The target is human Pleckstrin homology-like domain family B member 1 (PHLDB1).

Target sequence: SKVCRGYLVKMGGKIKSWKKRWFVFDRLKRTLSYYVDKHETKLKGVIYFQAIEEVYYDHLRSAAKKRFFRFTMVTESPNPALTFCVKTHDRLYYMVAPSAEAMRIWMDVIVTGAE

Starting nanobody, numbered sequentially: EVQLVESGGGLVQPGGSLRLSCAASGFTFDDYWMSWVRQAPGKGLEWIGRIYSGGSTSYNPSLKSLVTISRDNSKNTLYLQMNSLRAEDTATYYCARELTFKRTDSSGKTTYYMDVWGQGTTVTVSS

Co-folded model of the target and the binder:
């Protein structure tokens, strides 16, 4: 639990499409970094623990909602039940885990780092 | 149907201990953060703490020395152990499924988000 690594799918910052990124959680460095792939040679972003304002289950926070026509929503998660959000001062990150087990692990490590 | 049911409340003498249980059904308990909240007569809600899916905990600093939250995922059950109880701990105790971690803001305000609540169990601490 000092370091957690794995792929998550996240919504891109500039180009709004779902992208697979290699995430590295590091409790000692107090960062959640993400790279193009598992070789960790091209850093795409860093989320500092102290910048994390919220971590939440996306589908449950959105559940009070109305139906929307899907064909006009490019940003819809490919798997809403496995989507969690990390909100910082600057940005809302939407992240999709590959399984329920992975989602549990990532949400737990991220929130315990941010606290 | 998503349901939380608390049990284990009752009358206890000052200095005593009590363990509350919360039985969960209708959802995959293992996947969710859970919390305990209490409400003393005539008072607002007071967050006690939360337990994460893997068992790590976070507590209200003013209650941390008095309480321990645990979970048994194989039994879909959340627990609250309370020790050294005082008259001021008299309250209705609720379990809840907690949706959001949110950092305390710059004014010291913390907002909590729960979507499923139990009916509550009452603890009375009295001689």
């Amino acid at each position: 639990s000092k370091v957690c690594r794995g792929y998550l799918v996240k919504m891109g910052g500039k180009i709004k499409s779902w992208k697979k990124r290699w995430f590295v959680f590091d409790r000692l460095k107090r960062t959640l970094s993400y790279y193009v792939d598992k070789h960790e040679t091209k850093l795409k972003g860093v989320i500092y623990f102290q910048a994390i304002e919220e971590v939440y289950y996306d589908h449950l926070r959105s559940a009070a909602k109305k139906r929307f026509f899907r064909f006009t929503m490019v940003t819809e998660s490919p798997n809403p039940a496995l989507t969690f959000c990390v909100k910082t001062h600057d940005r809302l990150y939407y992240m999709v885990a590959p399984s329920a087990e992975a989602m549990r692990i990532w949400m737990d490590v991220i929130v315990t780092g941010a606290e | 149907e998503v349901q939380l049911v608390e049990s284990g409340g009752g009358l206890v003498q000052p200095g005593g201990s009590l363990r509350l249980s919360c039985a969960a059904s209708g959802f995959t308990f293992d996947d969710y953060w859970m919390s305990w909240v209490r409400q003393a007569p005539g008072k607002g809600l007071e967050w006690i703490g939360r337990i994460y899916s893997g068992g790590s905990t976070s507590y209200n600093p003013s209650l941390k020395s008095l309480v321990t939250i645990s979970r048994d995922n194989s039994k879909n059950t959340l627990y609250l152990q309370m020790n050294s109880l005082r008259a001021e701990d008299t309250a209705t105790y609720y379990c809840a499924r907690e949706l959001t971690f949110k950092r305390t803001d710059s004014s010291g305000k913390t907002t909590y988000y729960m979507d499923v609540w139990g009916q509550g169990t009452t603890v009375t601490v009295s001689s």

Every structure and binding outcome here is computed, and none is measured.

D31L+G54R is worth a look, because it leaves predicted binding about level with the starting design, our first reference. In CDR1, Leu31 gives up the aspartate's salt bridge to target Arg104 and rests against target Met103, while binder Asp30 takes over the bridge. In CDR2, Arg54 adds a salt bridge to target Asp108. These exchanges bring no clear gain, and the reference stays.

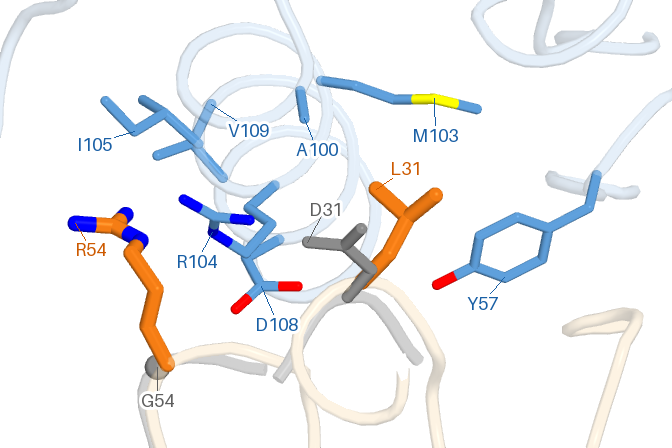
D31L+G54R near target Met103, Arg104 and Asp108, with old side chains gray, new ones orange and target residues blue. Throughout, dashed lines are the polar contacts of just the one model drawn; the text counts only contacts that most of the models share.

The predicted effect of S53T+G54S+L99I+T100K on binding is strongly negative. In the reference, binder Ser53 and Gly54 hydrogen-bond through their backbones to Asp108 on a target helix, while Leu99 and Thr100 in CDR3 meet target strand residues Tyr57 and Tyr56. The mutant cannot be placed reliably, so contacts cannot explain the loss.

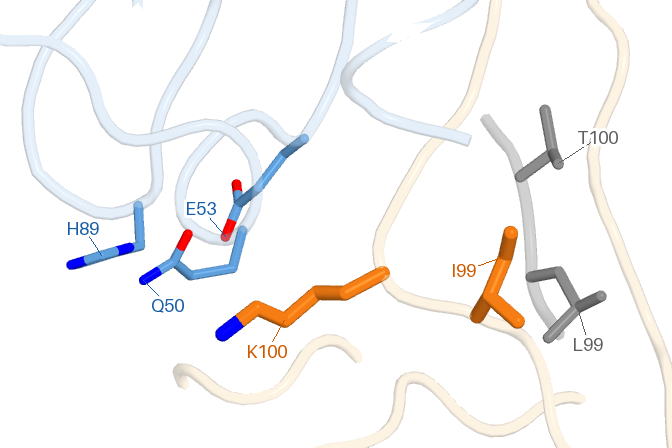
L99I+T100K near target Gln50, Glu53 and His89, with the old binder overlaid on the new pose.

As for D31L+G54R+L99I+T100K, this mutant is predicted to bind far more loosely, again without a trustworthy pose. Since D31L+G54R was neutral, suspicion falls on L99I+T100K, at least in this sequence background. Neither mutant carrying that pair so far is kept.

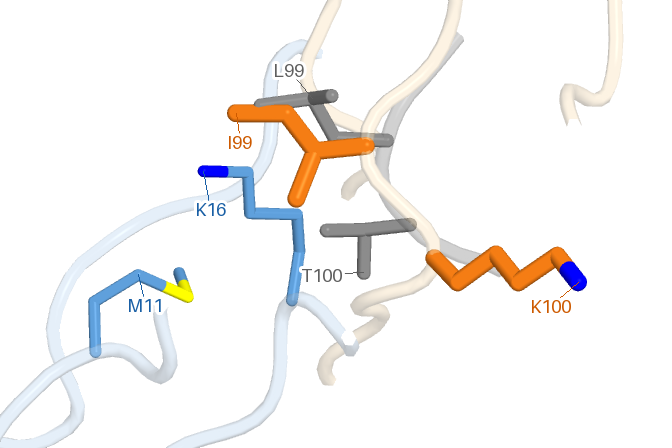
L99I+T100K near target Met11 and Lys16, with the old binder superimposed on the new pose.

T100K+K102V+T104N+D105P deserves a look, because it probably impairs predicted binding. Binder Lys100 trades a hydrogen bond to target Arg61 for a salt bridge to target Glu54, which Val102 only grazes where Lys102 had packed. Binder Trp33 also loses its contact with target Val55 and its backbone bond to target Tyr57, which may outweigh the new bridge. The reference stands.

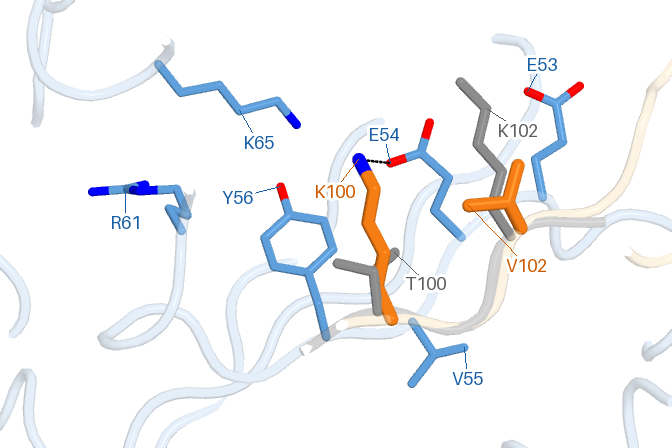
T100K+K102V beside target Glu53, Glu54, Tyr56 and Arg61.

The effect of D31Y+E98D+T100K+D105P on modelled binding is strongly positive, and this mutant becomes the reference. Binder Tyr31 gives up a salt bridge but lies against target Ala100 and Arg104, keeping its backbone bond to target Tyr57. Binder Lys100 again pairs with target Glu54, while Asp98 and Pro105 make little or no contact. Added packing and charge pairing plausibly help, though no substitution is isolated.

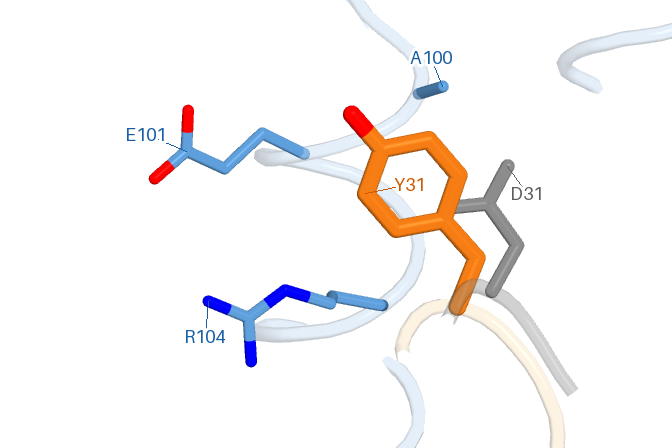
D31Y beside target Ala100, Glu101 and Arg104.

With Y31L+L99I+K102I+T104N+S107T, the binder is predicted to hold the target far more tightly, and all five substitutions carry forward. Leu31 settles against target Met103, a hydrophobic match. Ile99 keeps the backbone pairing with target Tyr57 and shifts its packing to target His59. Binder Ile102 hardly reaches the target, and Asn104 and Thr107 make no lasting contact, but binder Tyr112 now meets target Val111. These changes do not readily explain so large a gain. Notice that Ile99 and Lys100 now coexist well, so their earlier showing apparently depended on context.

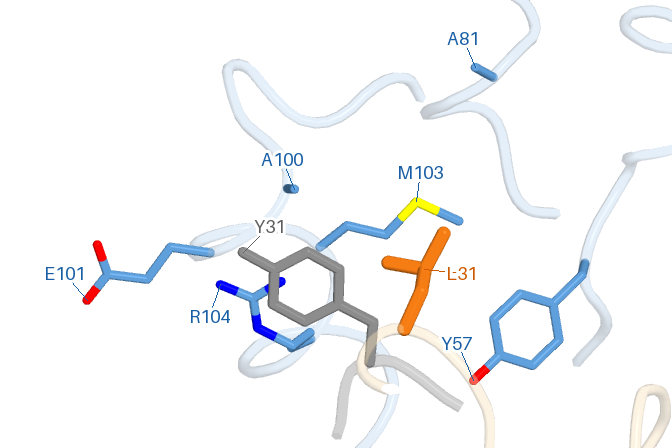
Y31L among target Tyr57, Ala100, Met103 and Arg104.

S58N merits a look, because it scarcely moves predicted binding. Binder Ser58 has already lost its hydrogen bond to target Glu115 in the reference, and asparagine merely brushes that residue. This CDR2 position seems peripheral, and serine stays.

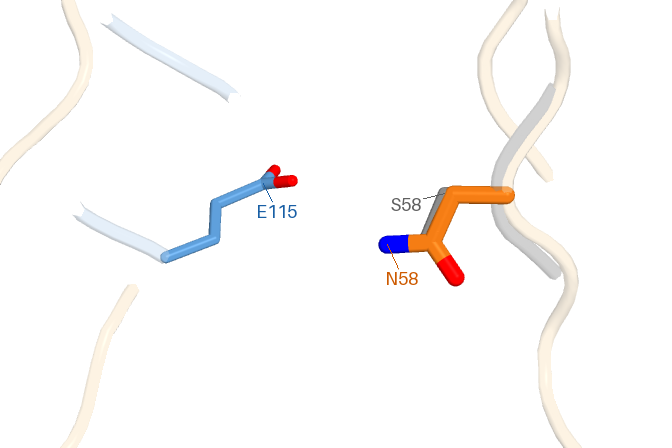
S58N beside target Glu115.

The computed effect of Y52K+I99L+F101D+P105N on binding is strongly negative, and the mutant, which has no dependable pose, is dropped. In the reference, binder Tyr52 and Phe101 both cover target Val111, and Phe101 also lies against target Glu54 and Glu115. Removing both rings and putting aspartate between acidic neighbours is a likely cause, though the four substitutions cannot be separated.

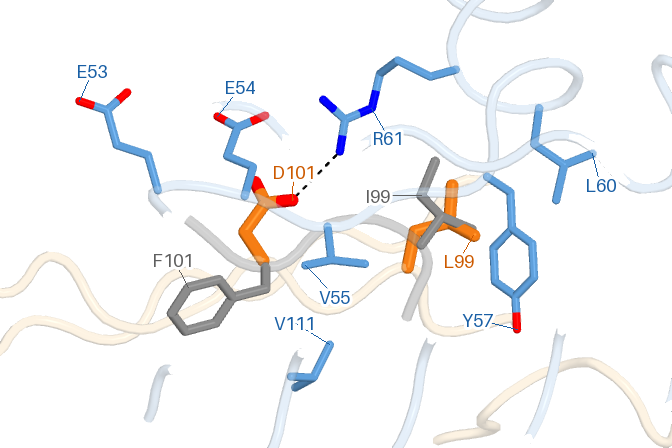
F101D+I99L near target Glu54, Val55, Tyr57 and Val111.

As for G54R+K109E, it is expected to bind much like the reference, which stays. Binder Arg54 keeps glycine's backbone bond to target Asp108 and adds packing against target Arg104 and Ile105, without evident benefit. Binder position 109 makes no stable contact with either charge.

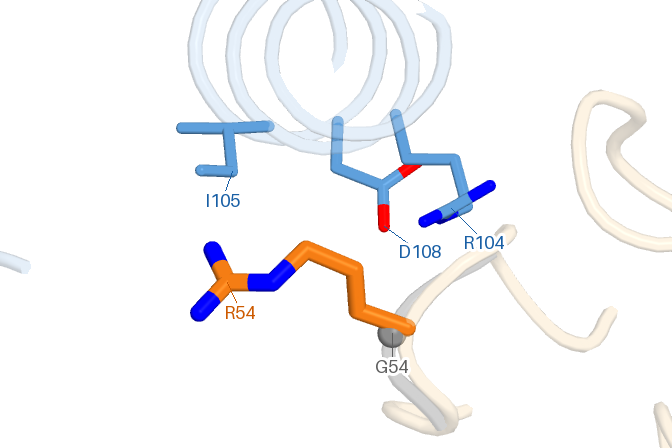
G54R beside target Arg104, Ile105 and Asp108.

D30E+S53T+G54R+S106K+K109E is worth examining, because it slightly improves predicted binding, making it the new reference. Binder Glu30 retains the salt bridge to target Arg104 and adds a backbone hydrogen bond. Thr53 gains hydrogen bonds to that same arginine and packs against target Asp108, with which Arg54 forms a salt bridge. Binder Lys106 and Glu109 stay off the interface. The richer network along the helix may account for the small gain.

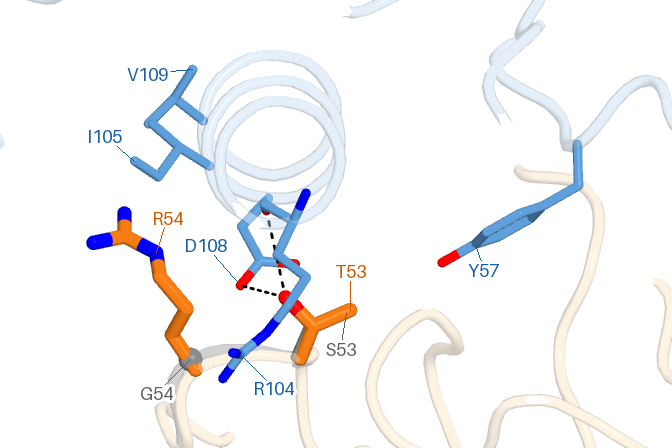
S53T+G54R alongside target Arg104, Ile105 and Asp108.

The effect of E30D+S56K on predicted binding is neutral. The shorter Asp30 still bridges to target Arg104, and Lys56 only skims target Thr112. Binder Arg54 gains a salt bridge to target Glu101 while Thr53 loses a backbone bond to target Arg104, perhaps an even trade. The reference is unchanged.

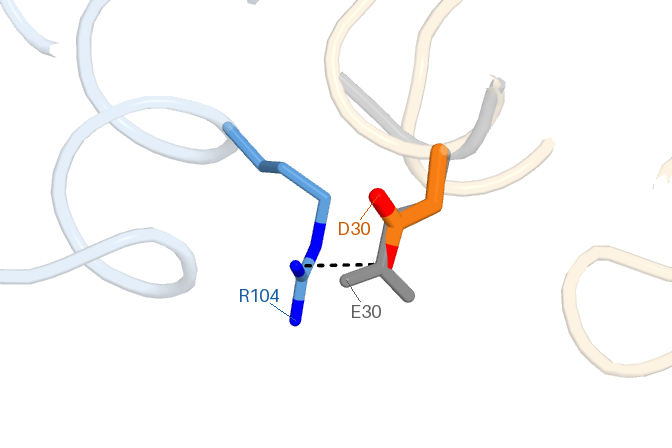
E30D beside target Arg104.

With E30D+M114F+V116Y, the binder is predicted to hold far more loosely, and the mutant is set aside. Asp30 keeps its salt bridge, although binder Leu31 slips from target Ala100 and Arg104 toward Met103. Because E30D was just tolerated, the two new aromatics are the likelier cause. Neither touches the target steadily, so they may act by disturbing the base of CDR3.

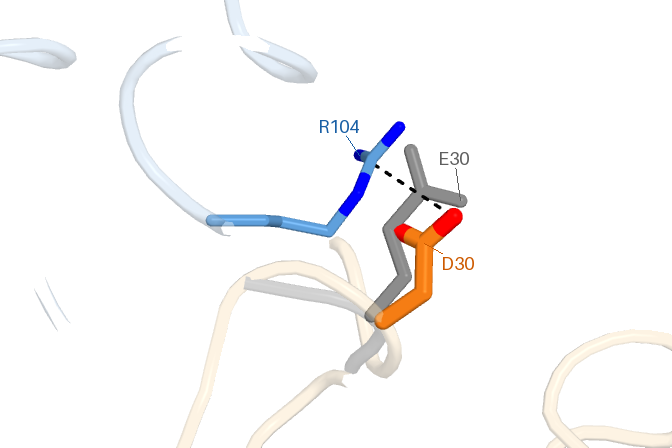
E30D and target Arg104.

Y52R+I99F is worth a look, because it greatly impairs modelled binding. Binder Arg52 turns tyrosine's hydrogen bond with target Glu115 into a salt bridge but loses contact with target Val111. Phe99 preserves the backbone pairing and packs against target Tyr57 and His59. Lost hydrophobic cover or extra bulk at binder position 99 could be responsible, and neither substitution is kept.

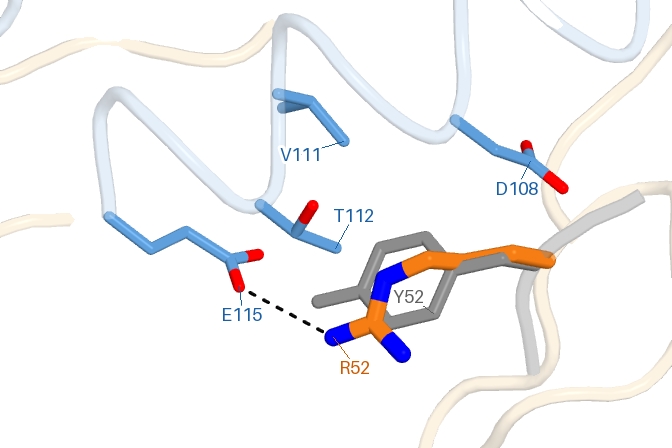
Y52R among target Asp108, Val111, Thr112 and Glu115.

The predicted effect of E30D+T111K on binding is neutral, so the reference holds. Binder Asp30 keeps a backbone bond to target Arg104 but loses the salt bridge, and Lys111 finds no steady partner. New contacts from binder Ile99 and Asp115 to target His59 may compensate.

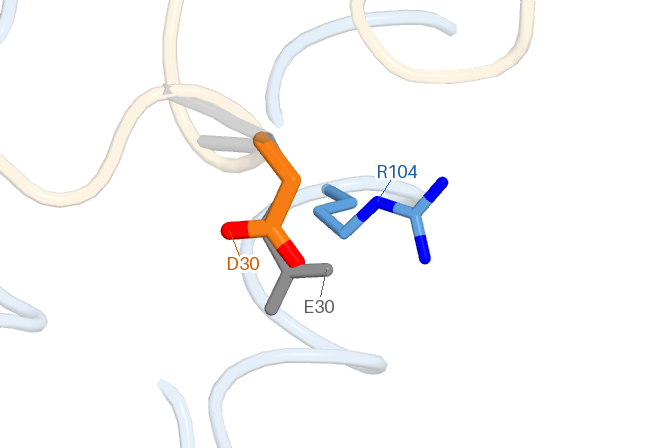
E30D next to target Arg104.

The best design overall is the reference formed by adding D30E+S53T+G54R+S106K+K109E to the two earlier accepted sets, and it is predicted to bind far better than the start.

Final sequence: EVQLVESGGGLVQPGGSLRLSCAASGFTFELYWMSWVRQAPGKGLEWIGRIYTRGSTSYNPSLKSLVTISRDNSKNTLYLQMNSLRAEDTATYYCARDIKFIRNPKTGETTYYMDVWGQGTTVTVSS

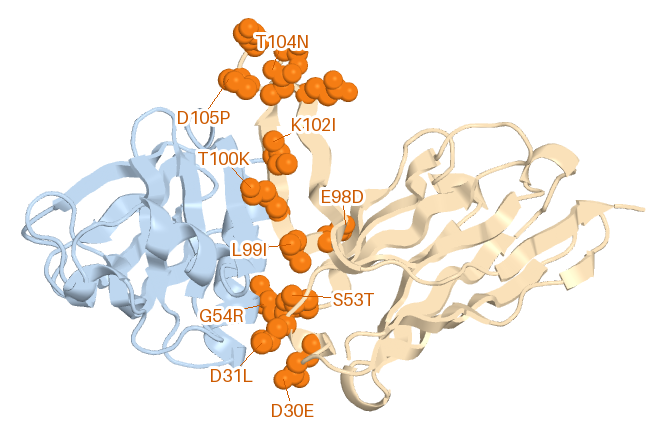
The final complex, with the target pale blue, the binder pale orange and side chains that differ from the start as orange spheres.

The predictions favor a binder that grips both the target strand from Glu53 to Tyr57 and the helix bearing Arg104, Asp108 and Val111. Along the strand, binder Ile99, Phe101 and Arg103 pair backbone to backbone, and Lys100 offers target Glu54 a positive charge. Binder Trp33, Tyr52 and Phe101 surround target Val111 with aromatic rings, though Trp33 was never varied, while binder Arg50 and Tyr52 engage target Glu115. Toward the helix, the favored binder has an acidic residue at 30, leucine or tyrosine at 31 and a small hydroxyl side chain at 53, with arginine at 54 optional.

The predictions disfavor combinations that put charges in place of the binder's rings at 52 and 101, or add aromatic bulk at 99, 114 and 116. An extra salt bridge is no guarantee of better predicted binding, and CDR3 substitutions are best judged together with their neighbours.